Interviewer: The target is a putative pre-16S rRNA nuclease from Bacteroidota.

Target sequence: MGRILAIDYGTKRTGIAVSDPLRLIAGGLDTVDTKGLEAWLAKYFASEDVSTIVVGKPSRMDGTPSETWRFIEPLAVRLRKAWPDKEVVFHDERFTSVMAHRTMLESGIGKMARRDKALVDKISATIILQSYMEFNK

Starting minibinder: GREEELELETRLMLLGIYLALNVARFQRTLRRLEERARKARGGEDAADARAKHAYMSRLFRGFLADHAAEVASVEERLRRARQ

This is the structural model for those sequences.
Amino acid sequence: MGRILAIDYGTKRTGIAVSDPLRLIAGGLDTVDTKGLEAWLAKYFASEDVSTIVVGKPSRMDGTPSETWRFIEPLAVRLRKAWPDKEVVFHDERFTSVMAHRTMLESGIGKMARRDKALVDKISATIILQSYMEFNK
Amino acid sequence: GREEELELETRLMLLGIYLALNVARFQRTLRRLEERARKARGGEDAADARAKHAYMSRLFRGFLADHAAEVASVEERLRRARQ
Repeated sequence: MGRILAIDYGTKRTGIAVSDPLRLIAGGLDTVDTKGLEAWLAKYFASEDVSTIVVGKPSRMDGTPSETWRFIEPLAVRLRKAWPDKEVVFHDERFTSVMAHRTMLESGIGKMARRDKALVDKISATIILQSYMEFNK
Repeated sequence: GREEELELETRLMLLGIYLALNVARFQRTLRRLEERARKARGGEDAADARAKHAYMSRLFRGFLADHAAEVASVEERLRRARQ
């Protein structure tokens, strides 16, 4: 049984979370430079058994696509081509707690939280993964 | 300096949020596995639930140890920055 890996794509940085091998719990793994994301994934997949890649699908609260969608959709195409035996799925952030937690991080505690962007990205990826796992089993 | 203090204080706050998020998840999973073991009438289902519970307990302990070490490191750096 392979791990589930979630990515919270950003134009500069991407947050990464993975499940344990038995898919019981989610944990934040890393934040990486987005331009090196696919190389990082190749290296990780060489040493760890991942069966599913969950890509967070950011949307505005009114349901219109985020501006980052134009980069996320082609990324998913490349991931499916690079790793055809892995499932690549989107998880819509409107139907998760991710938007609420991100808003709270950015507006409530959030002025100070922006000073550690890598940890915020890792927390966001973890929330995406937890939401996916709860929604899908 | 003041900039470093703010960065380290921010990291401690985020680590606290990350702890609360993960502890809640670990505890829910462990409770579910305990209930599965209790509902099973023995046999492979009960053994499987207990094995998964032991596995998750090890992961939780590892998470708590790693978290505590990170907090301790940040707290030491903050003490030095405030001197």

All structures and binding effects here are computed, not measured.

The first design carries K52L in the binder's second helix. What happens?

Designer: K52 rests against the target's L24. The mutation brings a large predicted loss, and the binder can no longer be placed reliably on the target. Leucine seems a natural partner for L24, so that contact doesn't explain the result.

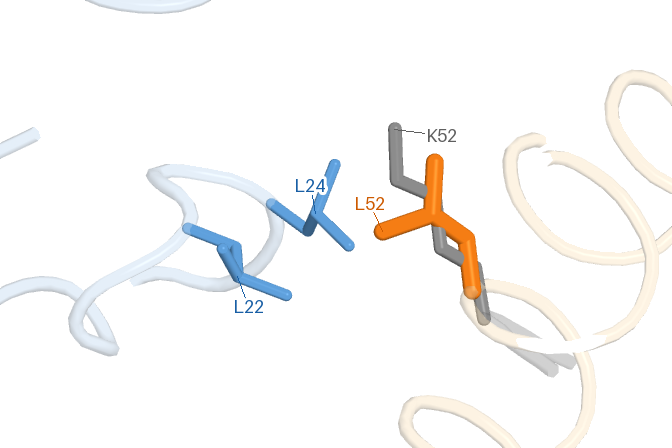
K52L beside target L22 and L24, with the old side chain in gray, the new one in orange and target residues in blue. These views use one predicted model apiece and draw its polar contacts as dashes; only those that persist from model to model count as bonds in the text.

Interviewer: What about N22E, in the first helix?

Designer: N22 only grazes the target's A26, G27, T126 and Q130. Glutamate comes out ahead in the prediction, so N22E enters the working design. E22 makes a hydrogen bond to Q130, probably helped by its longer reach. Elsewhere, binder E3 loses its salt bridge to target R115.

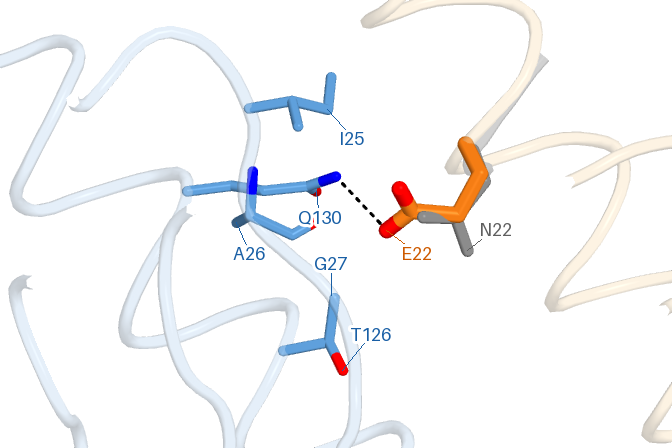
N22E with target I25, A26, G27, T126 and Q130.

Interviewer: How does L6M fare?

Designer: L6, near the beginning of the first helix, lies against target R115. With methionine the modelled interface deteriorates sharply, leaving no dependable bound arrangement. Both residues are hydrophobic, which suggests that leucine's compact, branched shape matters here.

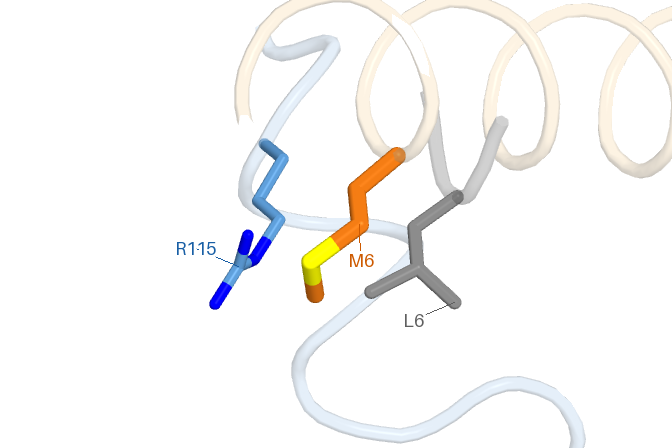
L6M next to target R115.

Interviewer: What does E22W do?

Designer: It replaces the glutamate that hydrogen-bonds to target Q130. The calculation strongly disfavors it and yields no trustworthy complex. The bulky indole may not fit between the target strand holding A26 and the helix holding Q130, where slimmer polar side chains do.

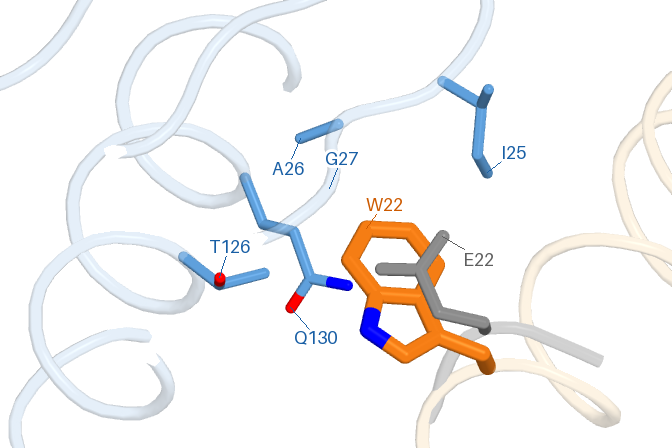
E22W among target I25, A26, G27, T126 and Q130.

Interviewer: And L21G, one position earlier?

Designer: In the working design, L21 leans on T126 and Q130 in a target helix. Predicted binding is greatly reduced, and the binder's position becomes uncertain. Glycine removes the side chain that made those contacts and may also loosen the binder's own helix.

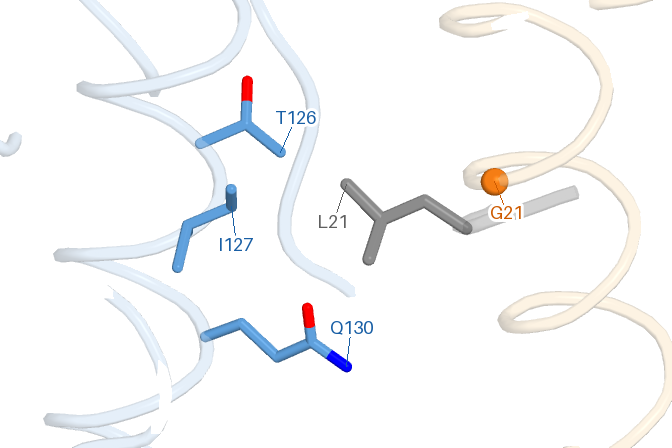
L21G facing target T126, I127 and Q130.

Interviewer: In the second helix, what comes of Y55E?

Designer: Y55 hydrogen-bonds to target D20 and nestles against D20, L22 and L24 in a loop. This design falls far behind in the prediction, with no clear placement. Glutamate probably puts a negative charge beside D20 while taking away the ring that met the leucines.

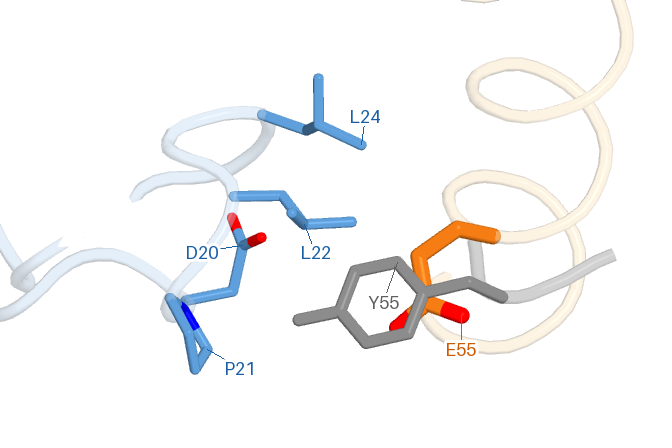
Y55E at target D20, P21, L22 and L24.

Interviewer: How does L6Y compare with the working design?

Designer: It trades away the leucine touching target R115, and the result is a predicted loss. Y6 contacts target M112 instead, while binder E7 picks up a salt bridge with R115. These new contacts apparently don't make up for the fit that leucine has.

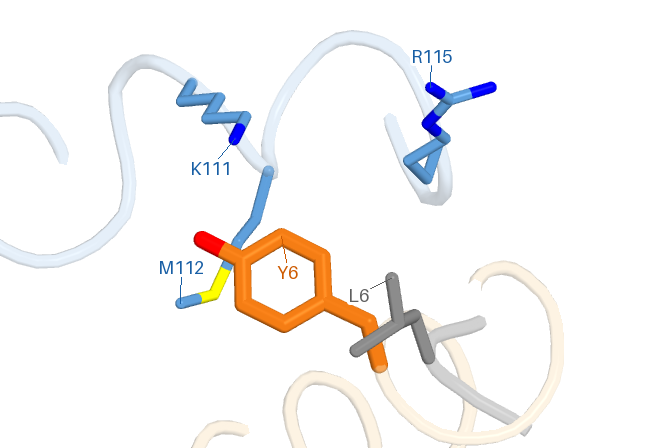
L6Y with target K111, M112 and R115.

Interviewer: What about L6E at the same site?

Designer: Here the leucine beside target R115 becomes an acid. The modelled interface deteriorates badly, and no convincing complex emerges. An arginine nearby doesn't guarantee a salt bridge. Its side chain also has a nonpolar stretch, which may be the part that leucine uses.

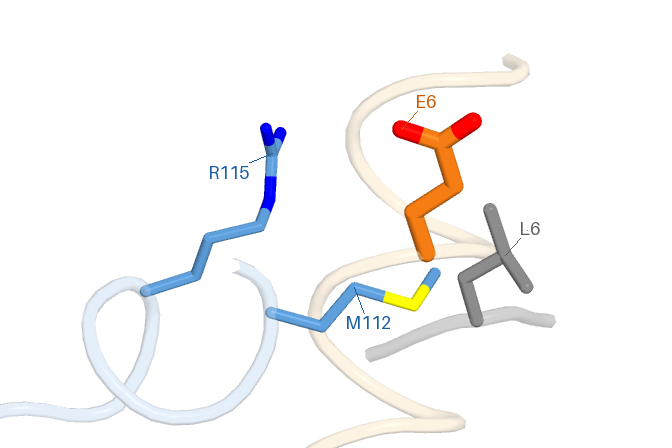
L6E near target M112 and R115.

Interviewer: Further along the first helix, what is the effect of R11H?

Designer: R11 forms a salt bridge with target D116 and touches L119. The predicted loss is large. H11 still touches L119 and hydrogen-bonds to D116, but the salt bridge is gone. Binder T10 also loses contact with target R115, and binder L15 with L119. Histidine is shorter and mostly uncharged, so it likely anchors this stretch of helix less well.

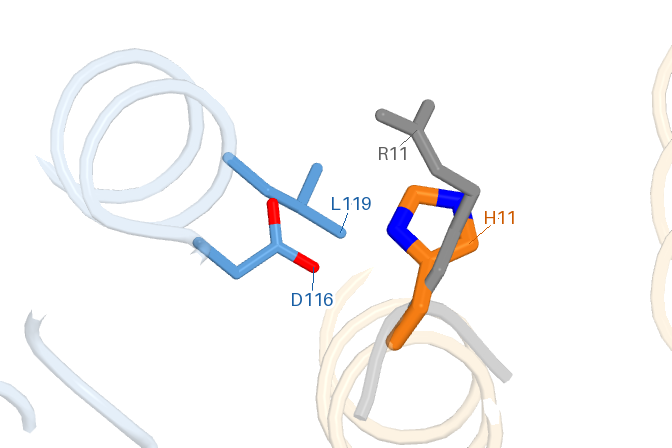
R11H beside target D116 and L119.

Interviewer: How does L21S turn out?

Designer: Serine replaces the leucine lying across target T126 and Q130. It is heavily disfavored by the calculation, which cannot settle where the binder sits. Together with glycine, this suggests that the position needs a substantial nonpolar side chain, though both replacements also form helices less readily than leucine.

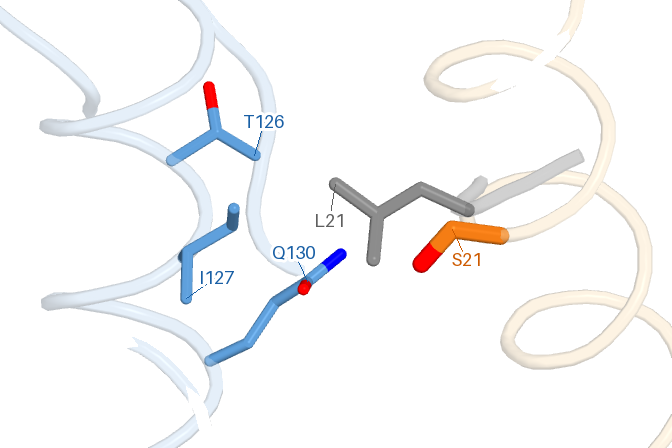
L21S with target T126, I127 and Q130.

Interviewer: And Y55F?

Designer: Tyrosine brings a ring to the target's D20, L22 and L24, along with a hydrogen bond to D20. With phenylalanine, predicted binding is reduced. F55 stays against D20 and L22 but loses the hydrogen bond and the L24 contact, so the hydroxyl appears to contribute.

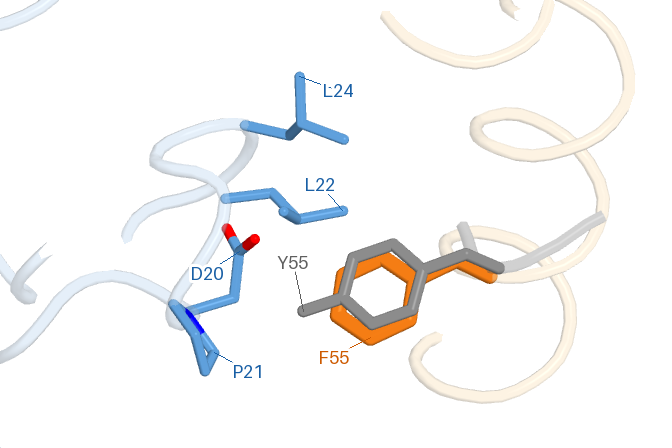
Y55F alongside target D20, P21, L22 and L24.

Interviewer: What happens with Y55H?

Designer: The starting point is again the tyrosine bonded to target D20 and touching L22 and L24. Predicted binding is essentially unchanged, and the working design keeps Y55. H55 hydrogen-bonds to D20 and contacts L22. A ring that can donate a hydrogen bond seems to be what counts, since phenylalanine offers only the ring and glutamate offers neither feature.

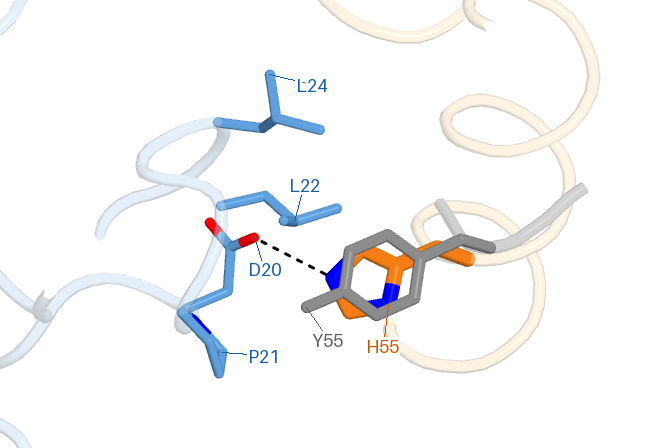
Y55H with target D20, P21, L22 and L24.

Interviewer: Back in the first helix, what does L14Y do?

Designer: L14 is tucked among the target's D116, L119, V120 and I123. Tyrosine comes out far behind in the prediction, without a credible bound structure. This mostly hydrophobic hollow probably has too little room for a large ring with a polar tip.

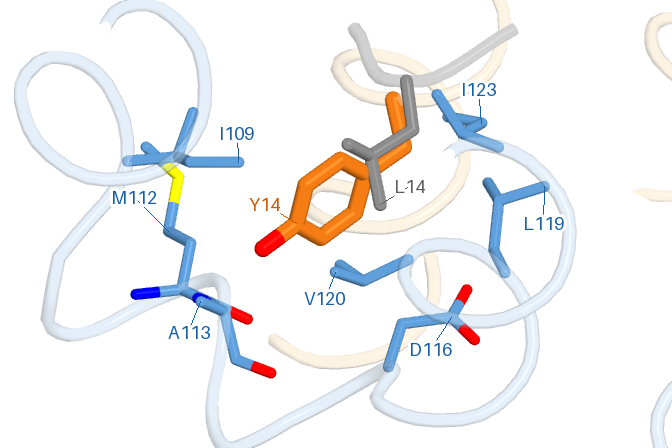
L14Y amid target I109, M112, A113, D116, L119, V120 and I123.

Interviewer: How about L6D?

Designer: Aspartate takes the place of the leucine against target R115. Predicted binding is much reduced, and the docking is unresolved. Methionine, tyrosine and both acids all trail leucine, which points to a need for a particular nonpolar shape. Aspartate's poor fit in helices may add to the cost.

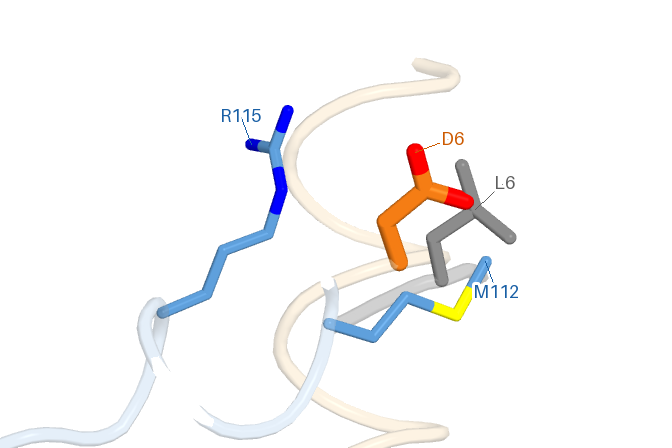
L6D beside target M112 and R115.

Interviewer: What is the result of E22Q?

Designer: E22 holds a hydrogen bond to target Q130. With glutamine the modelled interface improves, and Q22 is carried forward in the working design. It keeps the bond to Q130 and adds one to the backbone of target A26. Glutamine has glutamate's reach but can donate hydrogen bonds as well as accept them. That plausibly suits a gap where asparagine is too short and tryptophan too bulky.

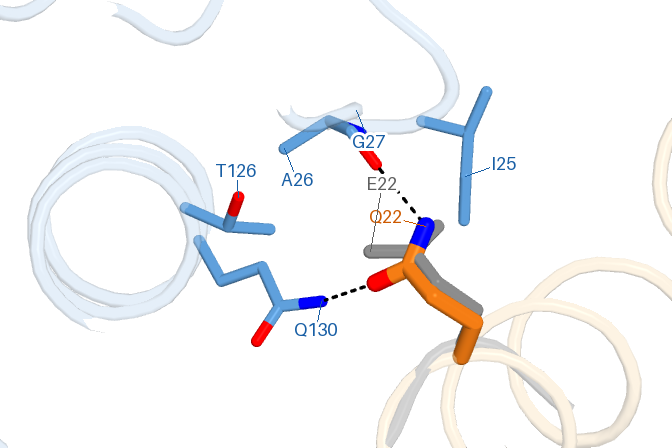
E22Q with target I25, A26, G27, T126 and Q130.

Interviewer: And R25Q, about a helical turn further on?

Designer: R25 lies against target Q130 and forms a salt bridge with E134. The mutation gives a predicted gain and joins the working design. Q25 gives up the salt bridge, but fits against target I25, A26 and Q130 and hydrogen-bonds to the A26 backbone. Binder R32 now pairs with E134 and touches target K137, while binder M13 gains contact with target I109. The shorter amide likely suits the strand better, with another arginine taking over at E134.

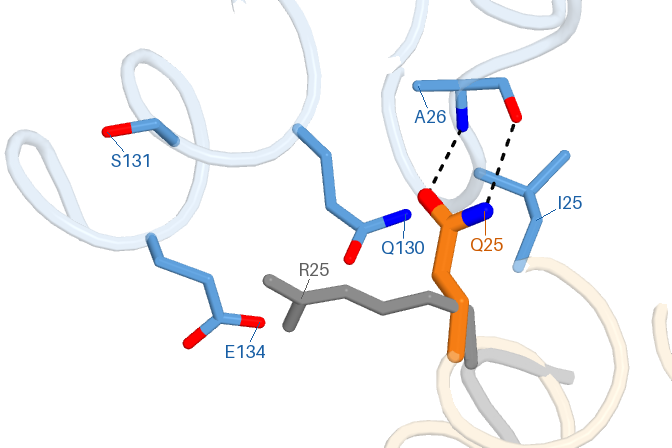
R25Q among target I25, A26, Q130, S131 and E134.

Interviewer: Which design is best overall?

Designer: The one with glutamine at both 22 and 25, or N22Q and R25Q relative to the start. It comes out far ahead of the starting design in the prediction, and its interface is modelled with confidence.

Its sequence: GREEELELETRLMLLGIYLALQVAQFQRTLRRLEERARKARGGEDAADARAKHAYMSRLFRGFLADHAAEVASVEERLRRARQ

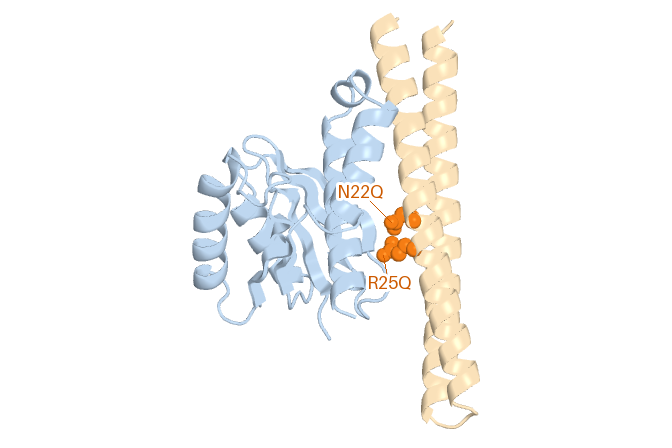
The whole final complex, with the target in pale blue, the binder in pale orange and the side chains of N22Q and R25Q as orange spheres.

Interviewer: So what does this target want from a binder?

Designer: The predictions favor a first helix that presents well-fitted leucines to the target's helices: L6 against R115, L14 among L119, V120 and I123, and L21 against T126, I127 and Q130. They favor arginine at binder position 11, paired with target D116, and glutamines at 22 and 25, which reach the backbone of target A26. Binder Y18 also hydrogen-bonds to the backbone of target G28, and binder M13 and I17 cover target I109, though no mutation tests these.

On the second helix, the calculation prefers lysine to leucine at 52. At 55 it favors a ring able to hydrogen-bond to target D20, either tyrosine or histidine.

The predictions argue against large rings at 14 or 22, tiny side chains at 21, histidine at 11 and acids at 6 or 55. Even a hydrophobic substitute for L6 is disfavored, so shape seems to matter there as much as chemical class.